# An antibody against a Lactobacillaceae iron chaperone, one mutation at a time

Our target is an iron chaperone from Lactobacillaceae, and the sequence shown may be one domain of it.

Target sequence: MKKNIEINNYINNLEEVSDQELAKHVRKIFFDNLPDDCEEKISYQMPGYYLNGPVIYFAIAAKHVGIYPTPAGVEAAVDQGLLDGYKYSKGAIQIPKNDPQFDSLIVKIIKLRVAQKIEE

Starting design, an antibody Fv with VH and VL chains: VH: EVKLVESGGGLVKPGGSLKLSCTASGIEVRIYELSWVRQIPEKRLEWVASIGTKGETYYPDSVKGRFTISRDNVRNILYLQMSSLRSEDTALYYCARNGDNDYWGQGTLVTVSS VL: DIVMTQAAFSNPVTLGTSASISCRSTKSLLGKEGETNLYWYLQKPGQSPQLLIYQATVRASGVPDRFSSSGSGTDFTLRISRVEAEDVGVYYCAQYLEYPYTFGGGTKLEIK

Backbone model:
Amino acid sequence: MKKNIEINNYINNLEEVSDQELAKHVRKIFFDNLPDDCEEKISYQMPGYYLNGPVIYFAIAAKHVGIYPTPAGVEAAVDQGLLDGYKYSKGAIQIPKNDPQFDSLIVKIIKLRVAQKIEE
Amino acid sequence: EVKLVESGGGLVKPGGSLKLSCTASGIEVRIYELSWVRQIPEKRLEWVASIGTKGETYYPDSVKGRFTISRDNVRNILYLQMSSLRSEDTALYYCARNGDNDYWGQGTLVTVSS
Amino acid sequence: DIVMTQAAFSNPVTLGTSASISCRSTKSLLGKEGETNLYWYLQKPGQSPQLLIYQATVRASGVPDRFSSSGSGTDFTLRISRVEAEDVGVYYCAQYLEYPYTFGGGTKLEIK
Repeated sequence: MKKNIEINNYINNLEEVSDQELAKHVRKIFFDNLPDDCEEKISYQMPGYYLNGPVIYFAIAAKHVGIYPTPAGVEAAVDQGLLDGYKYSKGAIQIPKNDPQFDSLIVKIIKLRVAQKIEE
Repeated sequence: EVKLVESGGGLVKPGGSLKLSCTASGIEVRIYELSWVRQIPEKRLEWVASIGTKGETYYPDSVKGRFTISRDNVRNILYLQMSSLRSEDTALYYCARNGDNDYWGQGTLVTVSS
Repeated sequence: DIVMTQAAFSNPVTLGTSASISCRSTKSLLGKEGETNLYWYLQKPGQSPQLLIYQATVRASGVPDRFSSSGSGTDFTLRISRVEAEDVGVYYCAQYLEYPYTFGGGTKLEIK
């Protein structure tokens, strides 16, 4: 999967250096867990990842990272008990920036969503 | 942490065969384009095989028909089957995910000599 | 096939000064999405290649800002400001635009 310069620009436009480093870290997790067939692009003014339709997005917020795995991804994560203690909505999951399971939770959500996309 | 570890190198006679393995951790081999790249010490790097996400394979003319790249998605291993080996195939063989998200192993040495 | 050409040696440099390494391709490396498919690697003695620059101009993660790269089409230059002892090694350019993927012959950076 090629790195899209528009996401480099999104990262560089974040106000806090700590948020820039966090966005680079999340992007690395995405590149290490999303198929090479995915396309990285800006969608809804945030980093988005596509494989014959939307797979997942992320955005940096003030106190959390938003993970947007589509409603099907949120439902699967709820069904597996992954979101106990986290704030979520129909298509969005909030992961606090200081969460002790930050990396592992993101990896699990990506893997669930990738499995759904491959089975379509 | 992503890690690629090559094995299966050794000494083999011309015309012989050898199968290299690359054990991956931290990534799943089934979802990436992965490659074998070889190098004679302090000389040019030469790409020798790739396998794509849909199982499509690619080779340069120098090894086409003699080398076969494959993978085991359950064991998370990439393979290079080499046959009809020649002295010019003597090199350090790297397993790699090349491009914008670059990972290389440490290489495994293949020596083809009488 | 796309041929990648480099000089085998740079001019020896004094520590703390700048170095430049050139790479030329026989074909434009511009991809269909506007990206340039040129990559720079450093291979330090006894190590595997390490990515320095992707898409002709973008530093890879963890690469110091004293490394920069420029170029368009078929002519590319890697610049190292304030050369340090750990920069010693062989620098390779590579293209991943089309099969067969090809590498330059490498340029050895030498310290005076």

Everything that follows is computed rather than measured: the structures are predicted, and the outcomes are judgements of the interfaces in those predicted structures.

## The heavy chain: CDR-H2 and CDR-H1

Let's begin in CDR-H2 of VH, with residues numbered sequentially along each chain. The first design carried T53S. In the starting design, Thr53 formed a hydrogen bond with the target's Asp37 and also packed against it. With serine there, the modelled interface deteriorated, so the starting design remained the running best. Ser53 still formed the hydrogen bond to Asp37, but the packing was gone. Serine lacks threonine's methyl group, and that small loss of contact surface is the likely reason.

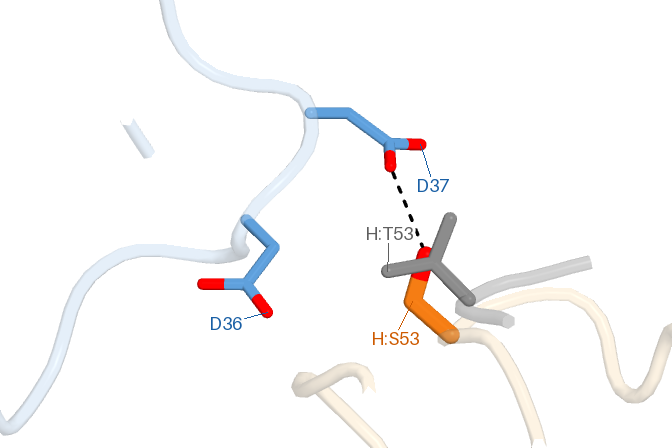
Close-up of VH T53S, with the old side chain in gray, the new one in orange and target residues Asp36 and Asp37 in blue. In every panel, a dashed line is a polar contact in that particular model; the discussion ignores those that don't recur across predictions.

Next we move to CDR-H1 and the mutation Y32I in VH. The side chain of Tyr32 formed hydrogen bonds to the backbone of the target's Asp32 and Asn33, and it packed on the target's Asp36. What happens when a greasy, branched side chain takes over? The modelled interface deteriorated badly, and the mutation was dropped. The antibody was now predicted to sit differently on the target, with Ile32 against the target's Glu21. Isoleucine's side chain cannot form hydrogen bonds, so it probably could not replace what held tyrosine in this polar, acidic spot.

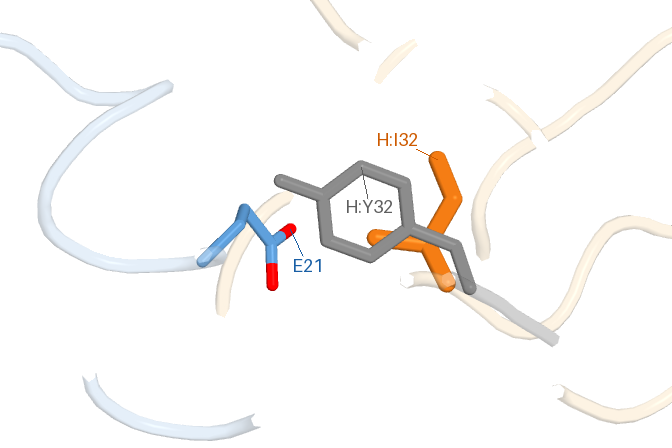
Close-up of VH Y32I, with the old binder laid onto the new pose and target residue Glu21 drawn.

The same position came up again with Y32D, also made from the starting design. The tyrosine contacts at stake were the same: the backbone of the target's Asp32 and Asn33, and the side chain of Asp36. Aspartate is at least polar, so one might hope for new hydrogen bonds. Again there was a large deterioration in the modelled interface, and the starting design stayed in place. The prediction did not settle on a reliable placement, so there are no new contacts to read. A plausible reason is charge: the mutation brought a negative side chain to a place where the target already presents Asp32 and Asp36.

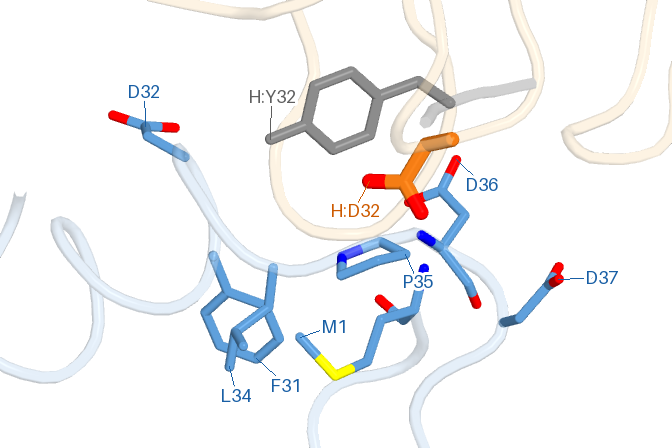
Close-up of VH Y32D, with the variant laid onto the earlier design's pose and target residues Met1, Phe31, Asp32, Leu34, Pro35, Asp36 and Asp37 drawn.

## CDR-H3 and the light-chain framework

Now to CDR-H3, and N101E in VH. Asn101 formed a hydrogen bond from its side chain to the backbone of the target's Met1, and it packed on the target's Phe31. Glutamate is a little longer and negatively charged, and the neighbourhood holds both lysines and an aspartate, so the guess is not trivial. The modelled interface improved, and N101E was carried forward into a new running best. Glu101 formed salt bridges with the target's Lys3 and Lys28 and kept its packing on Phe31, though it also sat near the like-charged Asp32. Elsewhere, VH Ile31 gained packing on the target's Asn33 and VH Tyr32 on Asp32, while VH Val2 lost its contact with Asp32. The attraction to the two lysines probably outweighed the repulsion from the aspartate.

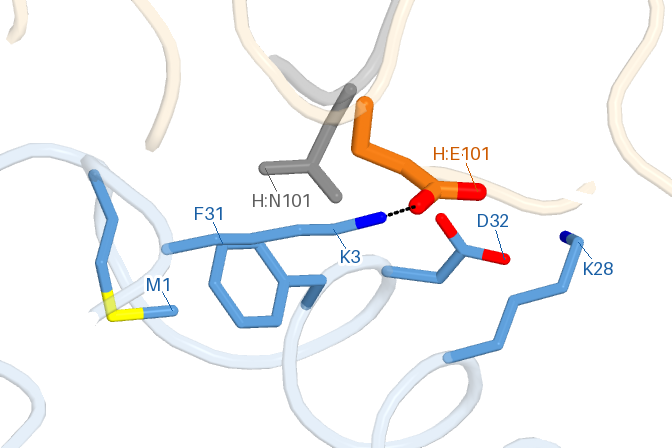
Close-up of VH N101E, with target residues Met1, Lys3, Lys28, Phe31 and Asp32 drawn.

On the light chain, the next design had Y54L, at a framework position of VL. In the running best, Tyr54 packed on the target's Lys3 and formed a hydrogen bond with the target's Asn8. Leucine can pack but cannot form that bond. The modelled interface held about level, and the running best was kept unchanged. Leu54 still packed on Lys3. The hydrogen bond to Asn8 disappeared, as did two contacts on the heavy chain, Ile31 with the target's Asn33 and Thr53 with its Asp37. It seems that covering Lys3 with a nonpolar surface was most of what this position had to offer.

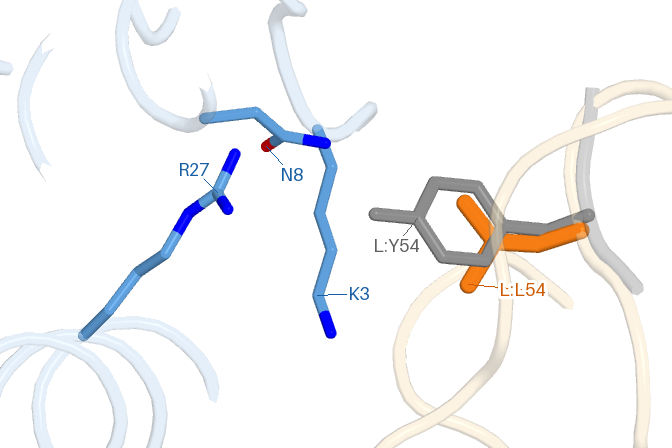
Close-up of VL Y54L, with target residues Lys3, Asn8 and Arg27 drawn.

## CDR-H1 and CDR-H2, with Glu101 in place

We return to position 32 of VH, now with Glu101 in the background, and to the mutation Y32H. By this stage the side chain of Tyr32 was forming hydrogen bonds to the backbone of the target's Phe31, Asp32 and Asn33, and packing on Asp32 and Asp36. Histidine is smaller, but it is still aromatic and polar. The modelled interface improved again, and Y32H joined N101E in the running best. His32 kept one of those backbone hydrogen bonds, to Asp32, along with the packing on both aspartates, and it added a hydrogen bond to the side chain of Asp36. The salt bridge between VH Glu101 and the target's Lys28 was lost. Histidine can carry a positive charge, which would suit two neighbouring aspartates, although the contacts do not show whether it did.

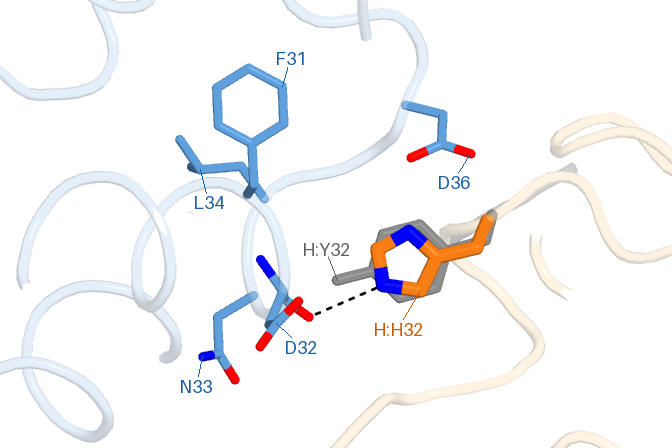
Close-up of VH Y32H, with target residues Phe31, Asp32, Asn33, Leu34 and Asp36 drawn.

In CDR-H2, the mutation K54Y replaced a lysine that formed a salt bridge with the target's Asp37. Tyrosine brings an aromatic ring and a hydroxyl group, but no positive charge. The modelled interface deteriorated sharply, and Lys54 stayed. No trustworthy placement came out of the prediction, so we cannot say what Tyr54 would have touched. Losing the charge opposite Asp37 is the simplest explanation.

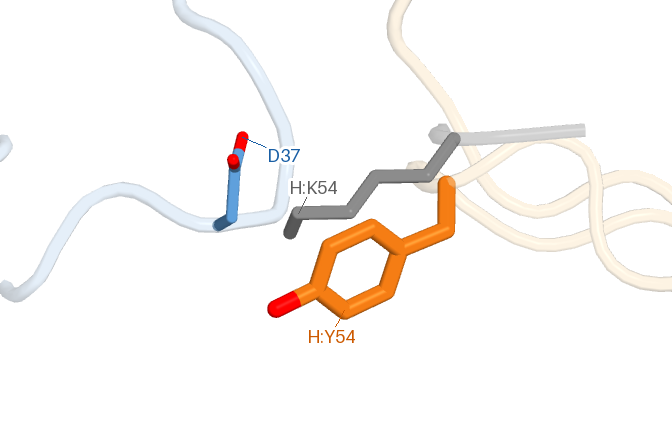
Close-up of VH K54Y, with the variant laid onto the earlier design's pose and target residue Asp37 drawn.

Position 32 then appeared as H32Q. His32 was contributing its hydrogen bonds to the backbone of the target's Asp32 and to the side chain of Asp36, plus packing on both. Glutamine is polar and flexible, and seems a reasonable stand-in. Still, the modelled interface deteriorated, and histidine was retained. Gln32 actually reached more of the target's backbone, with hydrogen bonds at Phe31, Asp32 and Leu34, but it packed only on Asp36 and lost the hydrogen bond to that side chain. Nearby, VH Thr53 gained packing on Asp36, while VH Ile31 lost its contacts with Asn33 and Leu34. Glutamine is neither aromatic nor able to take a positive charge, which may be why extra backbone bonds did not compensate.

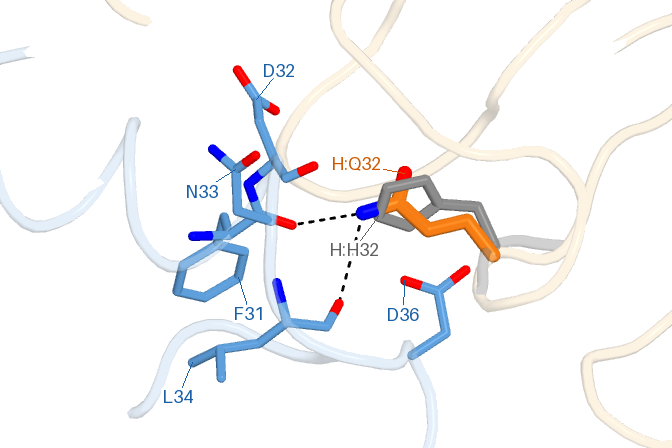
Close-up of VH H32Q, with target residues Phe31, Asp32, Asn33, Leu34 and Asp36 drawn.

Then came H32I, which put isoleucine at this position in the improved background. The same histidine contacts with the target's Asp32 and Asp36 were at stake. The modelled interface deteriorated by a wide margin, and the running best did not move. The model offered no dependable placement to inspect. As with isoleucine in the starting design, a purely nonpolar side chain was probably a poor match for the target's aspartates.

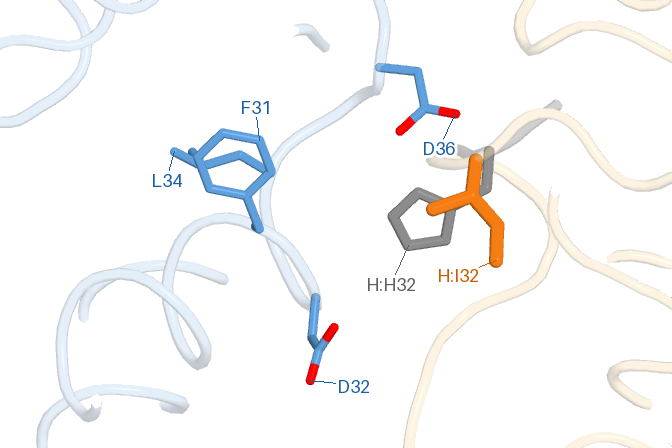
Close-up of VH H32I, with the variant laid onto the earlier design's pose and target residues Phe31, Asp32, Leu34 and Asp36 drawn.

## The light chain and the rest of CDR-H1

Back on VL, the mutation Y54D placed an acid where Tyr54 packed on the target's Lys3. On paper, an aspartate facing a lysine looks attractive. Yet the modelled interface deteriorated severely, and Tyr54 was kept. Asp54 did form the salt bridge with Lys3. The contacts therefore do not explain the size of the drop; the most we can infer is that the lost packing mattered, since leucine had preserved it and held level.

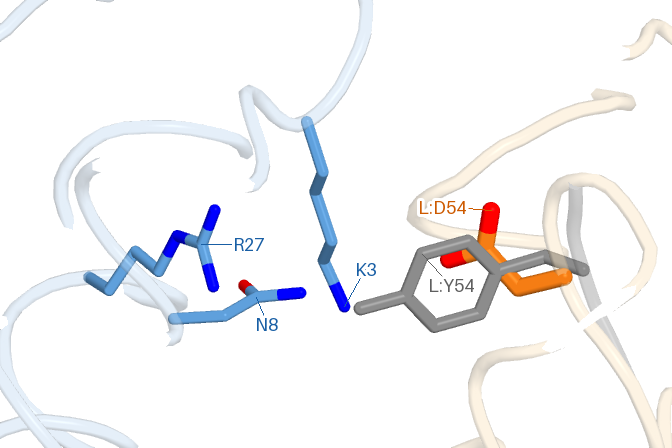
Close-up of VL Y54D, with target residues Lys3, Asn8 and Arg27 drawn.

In CDR-H1 of VH, E33D shortened an acidic side chain while keeping its charge. Glu33 met the target through its own backbone, which formed a hydrogen bond to the side chain of Asp36. The modelled interface was essentially unchanged, so the mutation was not carried forward. Asp33 kept that backbone hydrogen bond, with its acidic side chain now close to the like-charged Asp36. VH Thr53 gained packing on Asp36, and VH Asp100 lost the hydrogen bond from its backbone to the target's Lys3. Because the key contact came from the backbone, a modest change of side chain probably had little to disturb.

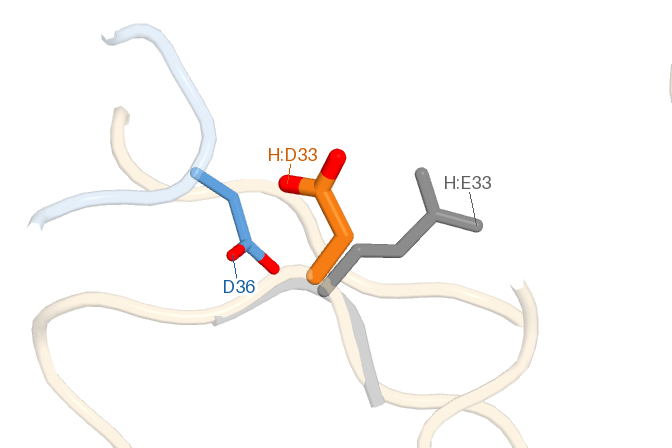
Close-up of VH E33D, with target residue Asp36 drawn.

The next design carried Q55Y in CDR-L2 of VL. The side chain of Gln55 formed a hydrogen bond to the backbone of the target's Lys3. Tyrosine could keep that bond and add surface. The modelled interface deteriorated, and glutamine remained. Tyr55 did both things, holding the bond and packing on the target's Lys3 and Ile5, while VL Glu35 lost its packing on Lys2. That one loss hardly accounts for the result, and the contacts leave it largely unexplained.

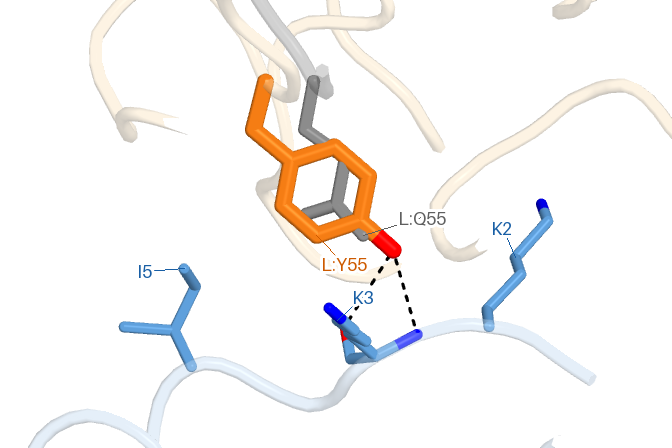
Close-up of VL Q55Y, with target residues Lys2, Lys3 and Ile5 drawn.

At the start of CDR-H1 in VH, G26T gave a side chain to a glycine that made only a fleeting contact with the target's Asp32. The modelled interface stayed much as it was, and Gly26 was kept. Thr26 came no closer than a marginal contact with the target's Asn33. With so little contact before or after, the position probably lies at the edge of the interface.

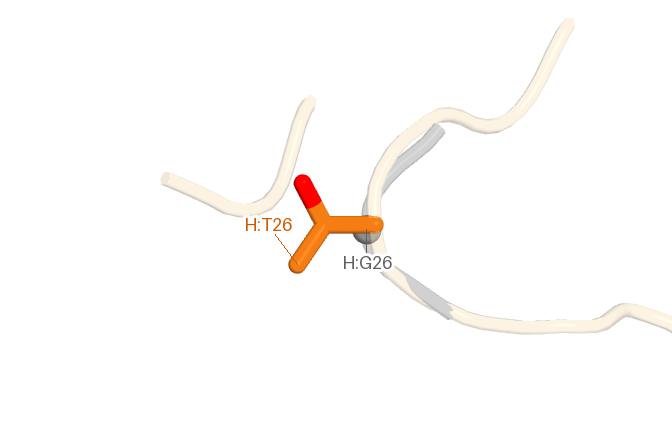
Close-up of VH G26T, with no target residue close enough to be drawn.

## CDR-H3 at position 97

In CDR-H3, the mutation R97F removed an arginine with several roles. Its side chain formed a hydrogen bond to the backbone of the target's Phe31 and salt bridges with Asp32 and Asp36. Phenylalanine offers an aromatic surface instead. The modelled interface deteriorated drastically, and Arg97 stayed. Phe97 packed on the target's Phe31, and VH Glu101 no longer sat close to Asp32. The new nonpolar contact probably could not make up for the missing positive charge between two aspartates.

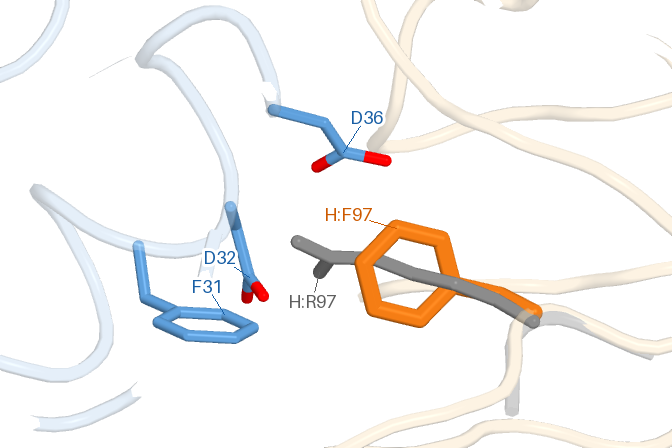
Close-up of VH R97F, with target residues Phe31, Asp32 and Asp36 drawn.

The mutation R97N tested the same arginine contacts with a side chain that was polar but short and neutral. Here too the modelled interface deteriorated heavily, and the running best stood. Asn97 held no stable contact with the target. Polarity alone was evidently not enough in the model; asparagine probably lacked both the reach and the charge.

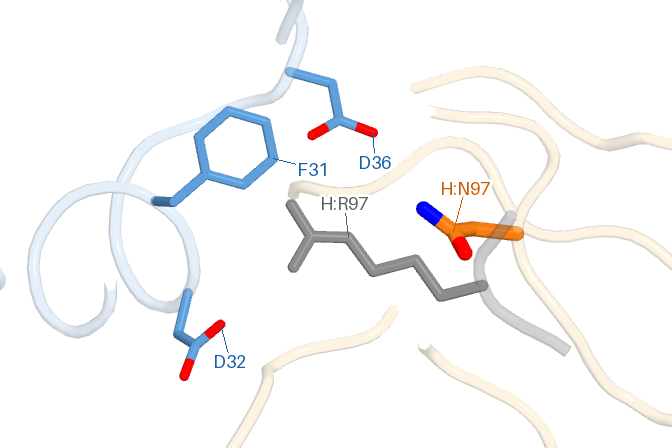
Close-up of VH R97N, with target residues Phe31, Asp32 and Asp36 drawn.

The overall best was therefore the design with N101E/Y32H in VH and the starting VL. Its modelled interface was far better than that of the starting design.

Final design: VH: EVKLVESGGGLVKPGGSLKLSCTASGIEVRIHELSWVRQIPEKRLEWVASIGTKGETYYPDSVKGRFTISRDNVRNILYLQMSSLRSEDTALYYCARNGDEDYWGQGTLVTVSS VL: DIVMTQAAFSNPVTLGTSASISCRSTKSLLGKEGETNLYWYLQKPGQSPQLLIYQATVRASGVPDRFSSSGSGTDFTLRISRVEAEDVGVYYCAQYLEYPYTFGGGTKLEIK

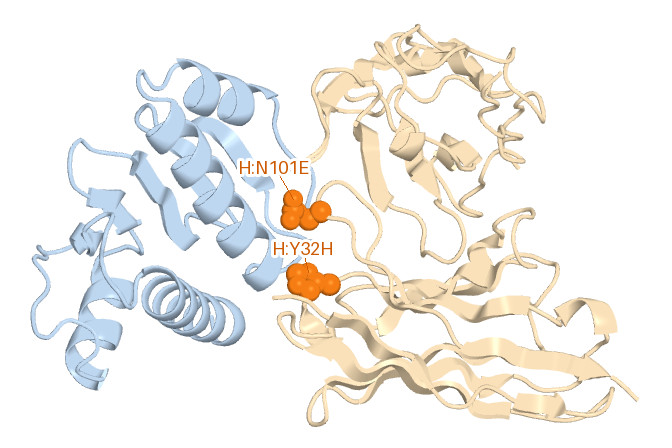
The whole final complex, with the target in pale blue, the binder in pale orange and the side chains that differ from the start as orange spheres.

## What this target wants from a binder

The predictions favor a binder that matches two kinds of charge. Facing the target's Asp32, Asp36 and Asp37, they favor positive side chains: Arg97 and Lys54 of VH, whose tested replacements all did much worse. At VH position 32, they favor a polar aromatic residue, histidine ahead of tyrosine. Glutamine fell short there, and isoleucine and aspartate fell much further. Histidine was only tried with Glu101 present, so its benefit without that partner is unknown.

Facing the target's lysines, an acid can help, as Glu101 of VH did near Lys3 and Lys28. But opposite charge is no guarantee: at VL position 54, over Lys3, the predictions favor tyrosine or leucine, which pack, and strongly disfavor aspartate. Beside it, glutamine at VL position 55 was preferred to the bulkier tyrosine, and at VH position 53 threonine was preferred to serine. VH positions 26 and 33 tolerated the single change tried at each.

What to avoid, then, is giving up positive charge near the aspartates, placing nonpolar or acidic side chains at VH position 32, and trusting a new contact simply because it looks favorable. Several designs gained one and were still predicted to be worse.